The target is a DNA-binding transcriptional regulator of the ArsR family from Actinomadura, and the sequence shown may be one domain of it.

Target sequence: MPDQATSSSLPEPELRCGAVVEPPSEKLREFLRGLASEQRQQMLELFAGGVELTVGTVAERLGVGQSNASQQLAVLRRGGLLTSRKDGKQVRYRVDTRSVERSLTELQAYLRTCCPPQDDNAADA

The binder is a nanobody, a single antibody domain that usually holds its target through three loops, CDR1, CDR2 and CDR3. Its residues are numbered straight along the chain, not by an antibody scheme.

Starting binder sequence: EVQLVESGGGLVQAGGSLGLSCSASGLTVKSSVMGWYRQAPGKQREFVARILRSGITDYADTVKGRFTISRDNAKNTVYLQMNSLKPEDTAVYYCSSDALLGKSYWGQGTLVTVSS

In silico complex, binder last:
Amino acid sequence: MPDQATSSSLPEPELRCGAVVEPPSEKLREFLRGLASEQRQQMLELFAGGVELTVGTVAERLGVGQSNASQQLAVLRRGGLLTSRKDGKQVRYRVDTRSVERSLTELQAYLRTCCPPQDDNAADA
Amino acid sequence: EVQLVESGGGLVQAGGSLGLSCSASGLTVKSSVMGWYRQAPGKQREFVARILRSGITDYADTVKGRFTISRDNAKNTVYLQMNSLKPEDTAVYYCSSDALLGKSYWGQGTLVTVSS
């Protein structure tokens, strides 16, 4: 079944071997946007230790308005840094560990985009 | 390996003061979110205080105005100054290093007993 040779010529390499490097996914870009702000970095630290916090508590602890805290928490949620759940009338946030780990894996893969190893005869010595 | 070692616990009369210390090794206090938690017999461990990497401090409502968390980055040590102590502050106090990902690290605890 060698008729798939043309499809196997499709990109497998990551490093700059003349191939077009794919841009980060939209999810990865939102993750990076979430981390890019000093205010949001400080806000994230409040969630260390796996705690779950309301918008009001975050606002109080950072000394910011509730509208501002709500907007910034939404940016962190869109970026997959936080997840939320409803608790009655309140929304509670916590770190979204799995989403962060997926984004870190994608970021690492993007940054390590490379050509295949130059040792093309390494199939089996 | 991370080690957190609390000290300074003891018996104190209500209204008194006590200072706790937490020596850290295997991590840098300046670069960590450090905290104090406590556990009374038969109760769940509860948050007391934390200090963020930025230096922002955070306290449980039950201790605000009476307890102060601080750190000495040169000594890689975190402190909890406890003033105006009450019998309900009686607990084992634990130092922590809290992470956004992964597990928090905990010390062995130091017992604080506040007698009336």

Every structure and every outcome here is computed; no binding has been measured.

In the starting model, the binder sits across a target helix that includes L44, E45 and L46, and the loop at A48 and G49 just after it. From CDR1, V33 touches the target's E45 and A48. From CDR2, R50 uses its side chain to hydrogen-bond to the backbone of L46 and A48, L52 rests against E45 and L46, and R53 meets E45 through a backbone hydrogen bond and side-chain contact. D58, at the far end of CDR2, forms a salt bridge with the target's R61, while K64 in the framework pairs with E60. In CDR3, D98 and A99 meet the loop, L100 reaches L44, F47 and A48, and L101 lies against T97 and V100. This design is the first incumbent.

Mutant 1: position 58

Change: D to V at position 58, in the binder's CDR2. Predicted effect on the binder's hold on the target: tighter. The mutation is carried forward.

In the incumbent, D58 pairs its negative charge with the target's R61. V58 gives up that salt bridge but still touches R61, and it adds contact with the target's L46. Nearby, the binder's framework F47 now reaches R61, R50 touches A48, and L52 touches Q42. The likely reason is that a nonpolar side chain suits the neighborhood of L46 better than a charged one, enough to outweigh the lost ion pair.

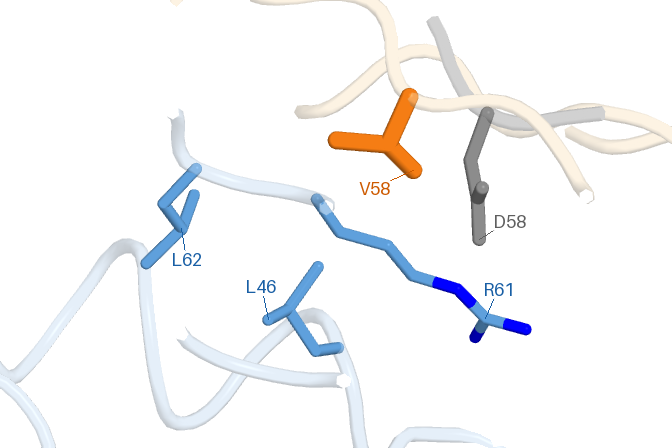
Close-up of D to V at position 58 of the binder, with the old side chain in gray, the new one in orange, and the target's L46, R61 and L62 in blue. In every panel, a dashed line is a polar contact in that particular model; the text follows the consensus of the predictions, so the two can differ.

Mutant 2: position 33

The V to L mutant at position 33, in the binder's CDR1, is predicted to engage the target more strongly than the incumbent does. L33 joins V58 in the new incumbent.

V33 lies against the target's E45, and L33 keeps that contact with a larger nonpolar side chain. Elsewhere, the binder's D61 comes against E60 and the side chain of K64 hydrogen-bonds to the backbone of E60, while I56 loses its touch on Q42. The extra bulk of leucine probably fills the space beside E45 more fully, though the contact list at position 33 itself does not change.

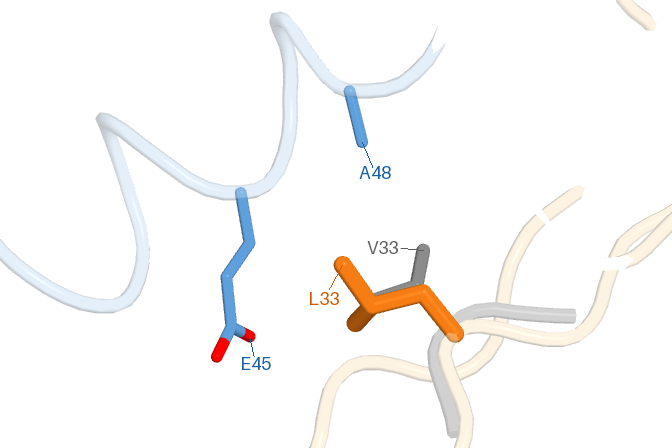
Close-up of V to L at position 33 of the binder, with the target's E45 and A48 drawn.

Mutant 3: positions 53 and 101

Two mutations arrive together: R to L at position 53 in CDR2, and L to I at position 101 in CDR3. Engagement of the target by this double mutant intensifies, according to the prediction. Both mutations are carried forward.

R53 has a salt bridge with the target's E45, along with side-chain contact and a hydrogen bond from its own backbone. L53 loses the salt bridge and keeps the other two. At position 101, isoleucine touches the same T97 and V100 that leucine did. The contacts show a loss and no gain, so they do not explain the improvement, and nothing here separates the share of one mutation from that of the other.

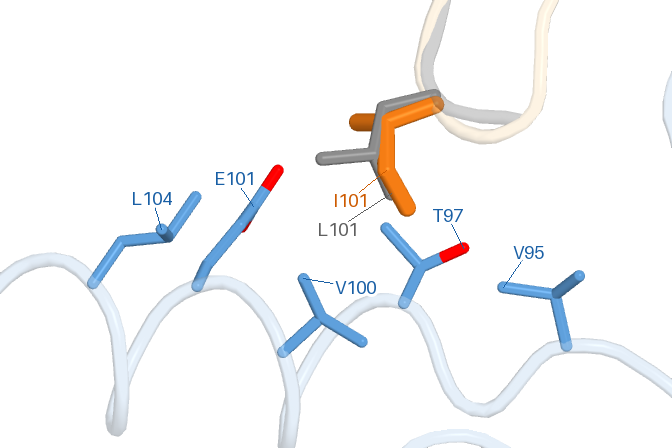
Close-up of L to I at position 101 of the binder, with the target's V95, T97, V100, E101 and L104 drawn.

Mutant 4: positions 50 and 53

Change: R to S at position 50 and L to Y at position 53, both in CDR2. Predicted effect on the binder's hold on the target: looser. The incumbent stays.

R50 is a busy residue in the incumbent: its side chain hydrogen-bonds to the backbone of the target's E45, L46 and A48, and also lies against A48. S50 has no steady contact with the target. Y53 keeps both the backbone hydrogen bond to E45 and the side-chain contact that L53 had. L33 gains A48, but K64 loses its salt bridge with E60. Serine is probably too short to replace arginine's reach, although the pair of mutations leaves the effect of tyrosine unresolved.

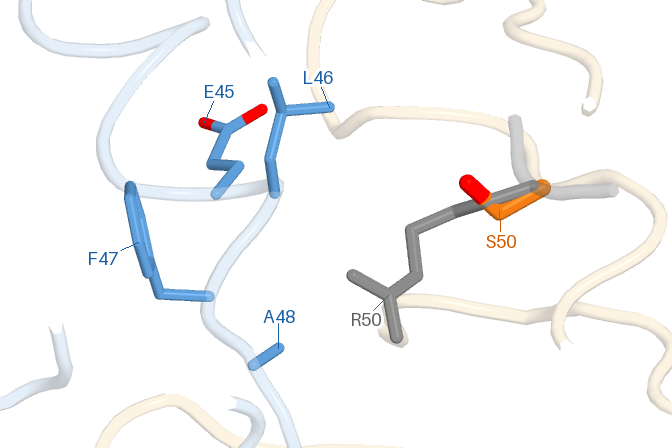
Close-up of R to S at position 50 of the binder, with the target's E45, L46, F47 and A48 drawn.

Mutant 5: position 50

The R to I mutant at position 50 is predicted to engage the target far less strongly than the incumbent does. Arginine stays in place.

This time the position is tested alone. I50 makes no steady contact with the target, so the hydrogen bonds to the backbone of E45, L46 and A48 disappear along with the touch on A48. The salt bridge between the binder's K64 and the target's E60 is lost too. Isoleucine has bulk but no polar group in its side chain, so it cannot replace those hydrogen bonds, which is the likely reason for the large drop.

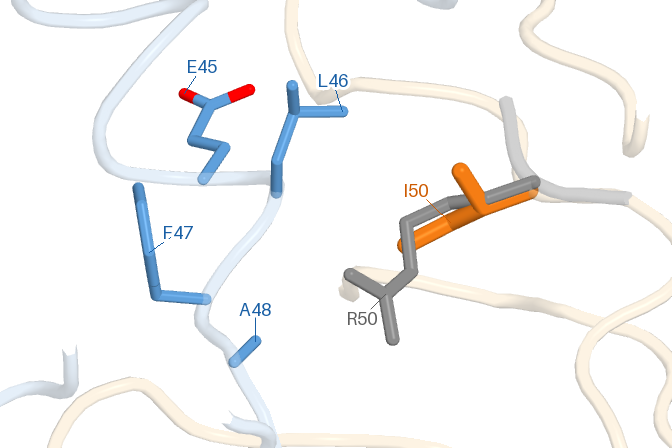
Close-up of R to I at position 50 of the binder, with the target's E45, L46, F47 and A48 drawn.

Mutant 6: positions 59 and 101

This mutant pairs Y to W at position 59, in CDR2, with I to E at position 101, in CDR3. Its engagement of the target wanes greatly in the prediction, and the incumbent is kept.

Y59 has only a marginal touch on the target's R61, whereas I101 lies firmly against T97 and V100. The model finds no reliable placement for the mutant, so its new contacts cannot be read. Glutamate puts a negative charge where a nonpolar side chain had met V100, a plausible source of trouble, but tryptophan changes at the same time and the blame cannot be divided.

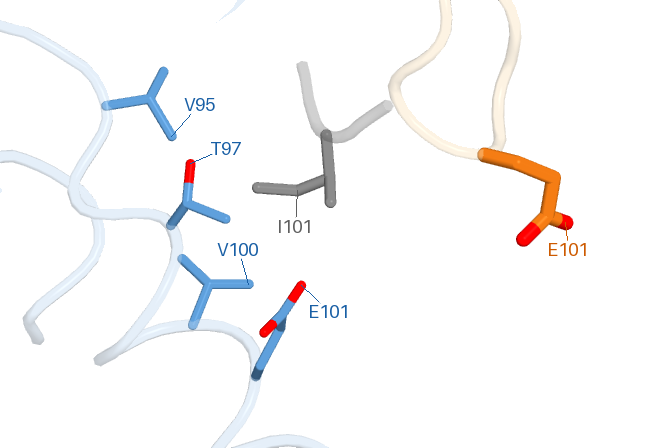
Close-up of I to E at position 101 of the binder, laid onto the earlier design's pose, with the target's V95, T97, V100 and E101 drawn.

Mutant 7: position 100

Change: L to W at position 100, in the binder's CDR3. Predicted effect on the binder's hold on the target: looser. L100 remains in the incumbent.

L100 touches the target's L44 and A48. W100 still meets L44, but exchanges A48 for L81. Farther away, D61 leaves E60 and K64 loses its hydrogen bond to the backbone of E60. Both side chains are largely nonpolar, so size is the clearer difference: tryptophan is probably too large to sit here without disturbing other contacts.

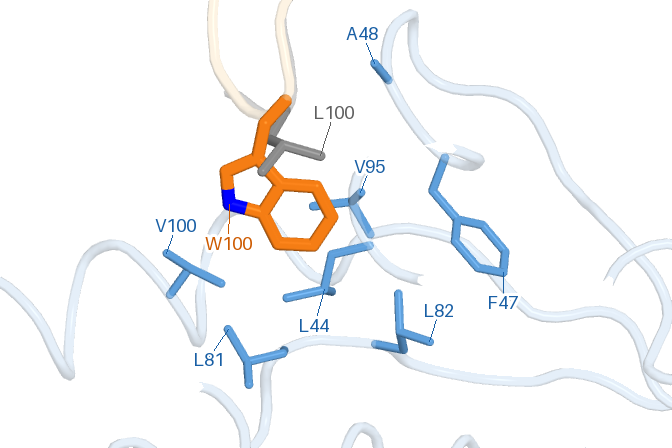
Close-up of L to W at position 100 of the binder, with the target's L44, F47, A48, L81, L82, V95 and V100 drawn.

Mutant 8: position 99

The A to P mutant at position 99, in CDR3, is predicted to engage the target less strongly than the incumbent does. The mutation is dropped.

A99 matters through its backbone, which hydrogen-bonds to the backbone of the target's G49. P99 loses that bond and has only faint contact with A48 and G49. R50 also loses its hydrogen bonds to the backbone of E45 and L46. Proline's ring restricts the backbone, which probably makes the original arrangement hard to keep.

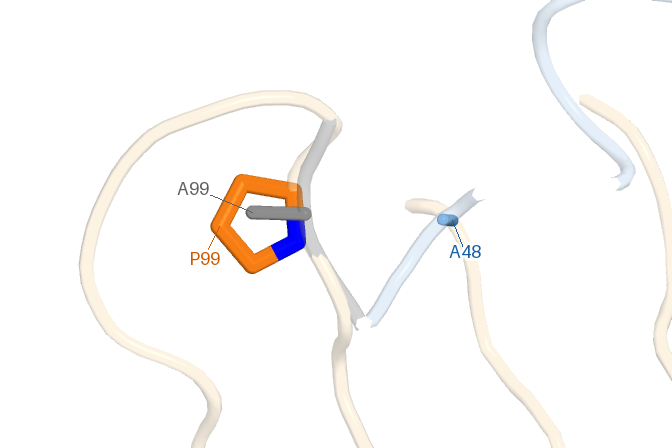
Close-up of A to P at position 99 of the binder, with the target's A48 drawn.

Mutant 9: position 98

D to S at position 98 changes the first CDR3 residue that meets the target's loop. Predicted engagement persists about unchanged, and the incumbent keeps D98.

D98 touches A48 and G49. S98 holds on to A48 but loses G49. Neither residue has a salt bridge or a hydrogen bond to the target in the model, so the negative charge of aspartate is probably not essential here.

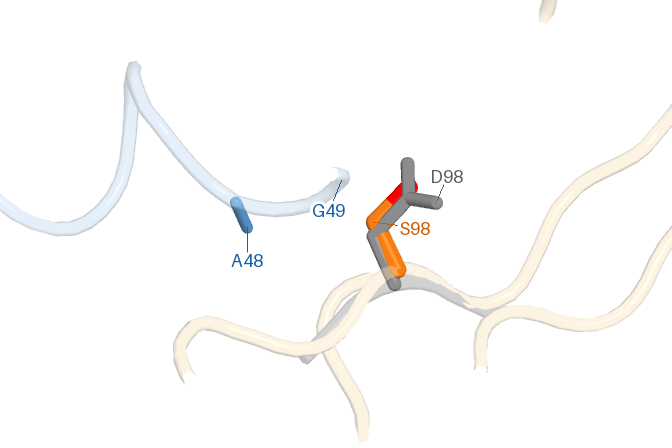
Close-up of D to S at position 98 of the binder, with the target's A48 and G49 drawn.

Mutant 10: positions 54 and 100

Change: S to L at position 54, in CDR2, together with L to N at position 100, in CDR3. Predicted effect on the binder's hold on the target: much looser. Neither mutation is kept.

S54 has only a slight touch on the target's Q42, while L100 lies against L44 and A48. The mutant has no pose that can be trusted, so neither new side chain can be assigned contacts. Polar asparagine is a poor match for the nonpolar L44 and may contribute to the fall, but the added leucine at position 54 could matter as well.

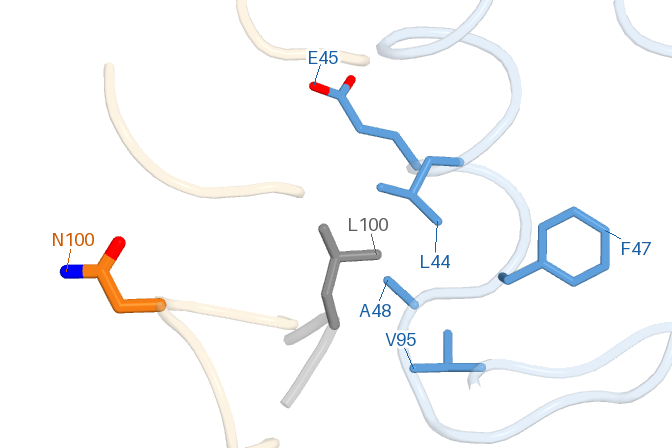
Close-up of L to N at position 100 of the binder, laid onto the earlier design's pose, with the target's L44, E45, F47, A48 and V95 drawn.

Mutant 11: position 53

The L to S mutant at position 53, in CDR2, is predicted to engage the target about as strongly as the incumbent does. L53 is retained.

Both residues keep the backbone hydrogen bond to the target's E45. Where L53 adds side-chain contact, S53 adds a second hydrogen bond to E45. The salt bridge from K64 to E60 drops out, with no clear cost overall. Small, polar serine can probably satisfy E45 in its own way, making up for the lost nonpolar bulk.

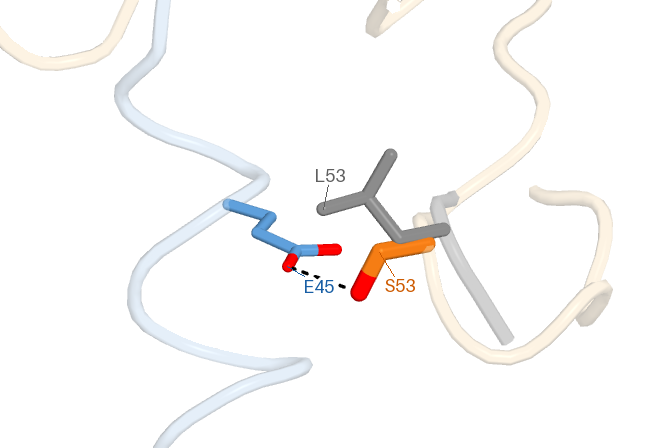
Close-up of L to S at position 53 of the binder, with the target's E45 drawn.

Mutant 12: position 33

L to V at position 33 restores the original CDR1 residue within the improved binder. Predicted engagement of the target wanes, so L33 stays.

L33 touches E45; V33 touches both E45 and A48. The shorter side chain therefore lists one more contact yet fares worse, and the contacts do not explain why. The result does agree with the earlier exchange in the other direction: leucine's larger nonpolar side chain is favored at this position both times.

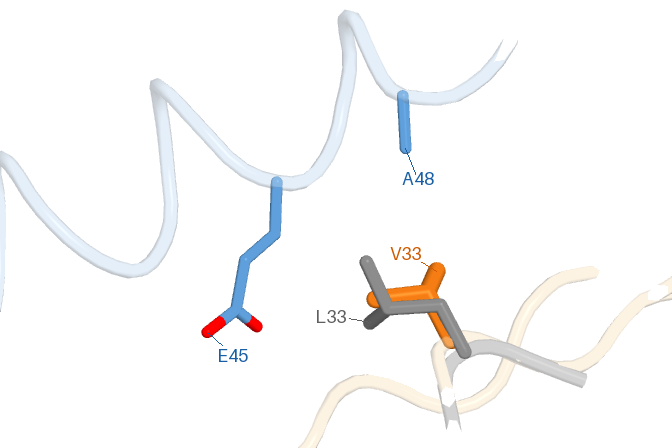
Close-up of L to V at position 33 of the binder, with the target's E45 and A48 drawn.

Mutant 13: position 58

Change: V to E at position 58, in CDR2. Predicted effect on the binder's hold on the target: much looser. V58 remains.

V58 lies against the target's L46 and R61. E58 touches both as well and adds a salt bridge with R61, while L100 gains contact with E45. On paper that is a richer set of contacts. As with the original aspartate, however, the ion pair does not make up for losing valine; a charged group is probably costly beside nonpolar L46.

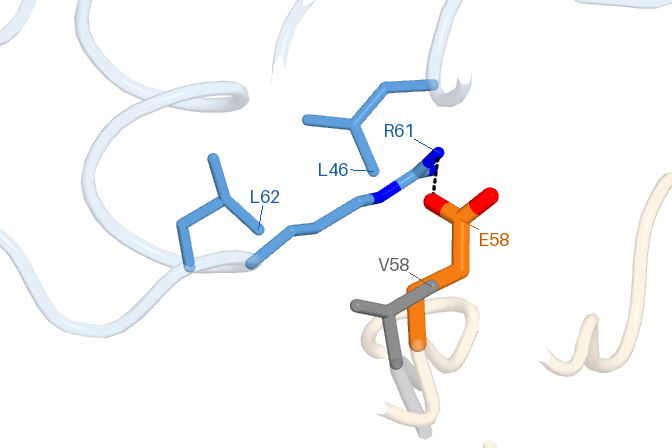
Close-up of V to E at position 58 of the binder, with the target's L46, R61 and L62 drawn.

Mutant 14: position 99

The A to S mutant at position 99, in CDR3, is predicted to engage the target about as strongly as the incumbent does. A99 is kept.

The backbone hydrogen bond to the target's G49 is present before and after, and the serine side chain adds no listed contact. Serine is small and leaves the key backbone bond alone, which probably accounts for the even result.

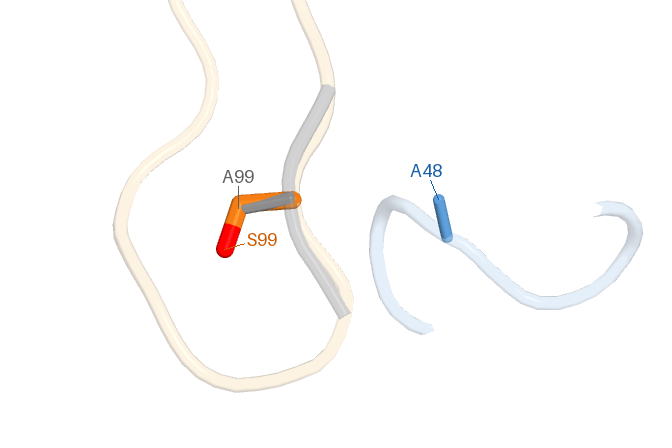
Close-up of A to S at position 99 of the binder, with the target's A48 drawn.

Mutant 15: position 99

A to V at position 99 puts a larger, nonpolar side chain at the same point in CDR3. Predicted engagement of the target holds about steady, and the incumbent does not change.

V99 preserves the backbone hydrogen bond to G49 and gains nothing else. The extra bulk appears to be tolerated, probably because this residue works through its backbone.

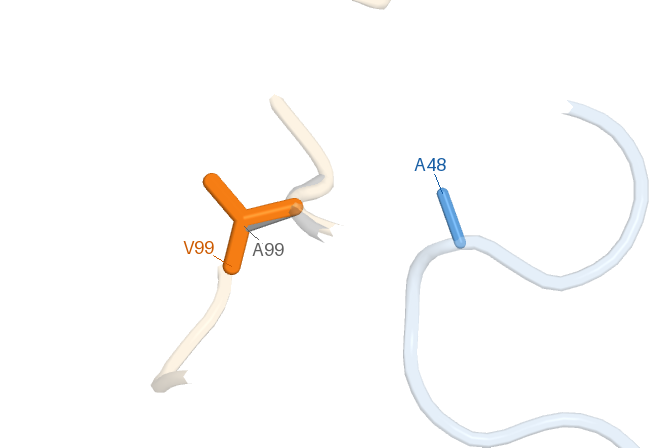
Close-up of A to V at position 99 of the binder, with the target's A48 drawn.

Mutant 16: position 53

Change: L to E at position 53, in CDR2. Predicted effect on the binder's hold on the target: much looser. The mutation is rejected.

L53 contacts the target's E45 through its side chain and its backbone. For E53, the model gives no dependable pose, so the fate of those contacts is unknown. The likely problem is repulsion, since the mutation sets one negative charge near another.

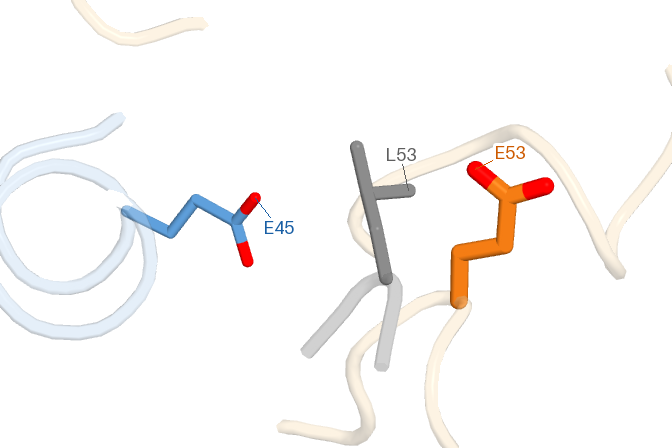
Close-up of L to E at position 53 of the binder, laid onto the earlier design's pose, with the target's E45 drawn.

The final incumbent

The best design carries four mutations relative to the start: V to L at position 33, R to L at position 53, D to V at position 58, and L to I at position 101. It is predicted to bind far better than the starting design, and its modelled interface is confident.

Final binder sequence: EVQLVESGGGLVQAGGSLGLSCSASGLTVKSSLMGWYRQAPGKQREFVARILLSGITVYADTVKGRFTISRDNAKNTVYLQMNSLKPEDTAVYYCSSDALIGKSYWGQGTLVTVSS

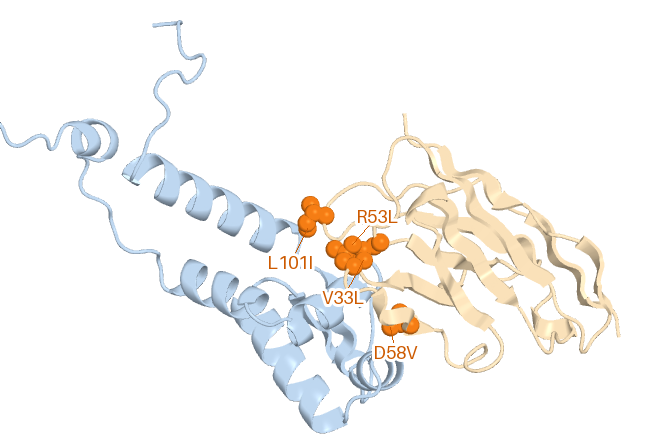
The whole final complex, with the target in pale blue, the binder in pale orange, and the side chains that differ from the start as orange spheres.

What this target wants from a binder

The predictions favor a binder that combines nonpolar side chains with a few well-placed polar contacts. Position 50 wants arginine, whose side chain hydrogen-bonds to the backbone of the target's E45, L46 and A48; isoleucine alone costs a great deal there. Position 58 wants a nonpolar residue such as valine beside L46 and R61. Both acids tried there fare worse, even with a salt bridge to R61. Position 33 favors leucine over valine.

Position 53 faces E45 and accepts leucine or serine, but not glutamate. Leucine's advantage over arginine is less certain, because that exchange came with the one at position 101. There, leucine and isoleucine both sit against T97 and V100; glutamate looks unwise, though it was tried only alongside another mutation.

In CDR3, position 100 favors leucine: tryptophan is worse, and asparagine is doubtful because it too came with a partner. Position 99 needs a free backbone to bond with G49, so alanine, serine and valine all serve, while proline does not. Position 98 accepts aspartate or serine.

K64 pairs with the target's E60, while the binder's D61 brings a like charge close to that same residue. Neither position was varied, so their value remains open. The broader lesson is that a longer list of contacts, or an added salt bridge, does not guarantee a better predicted binder.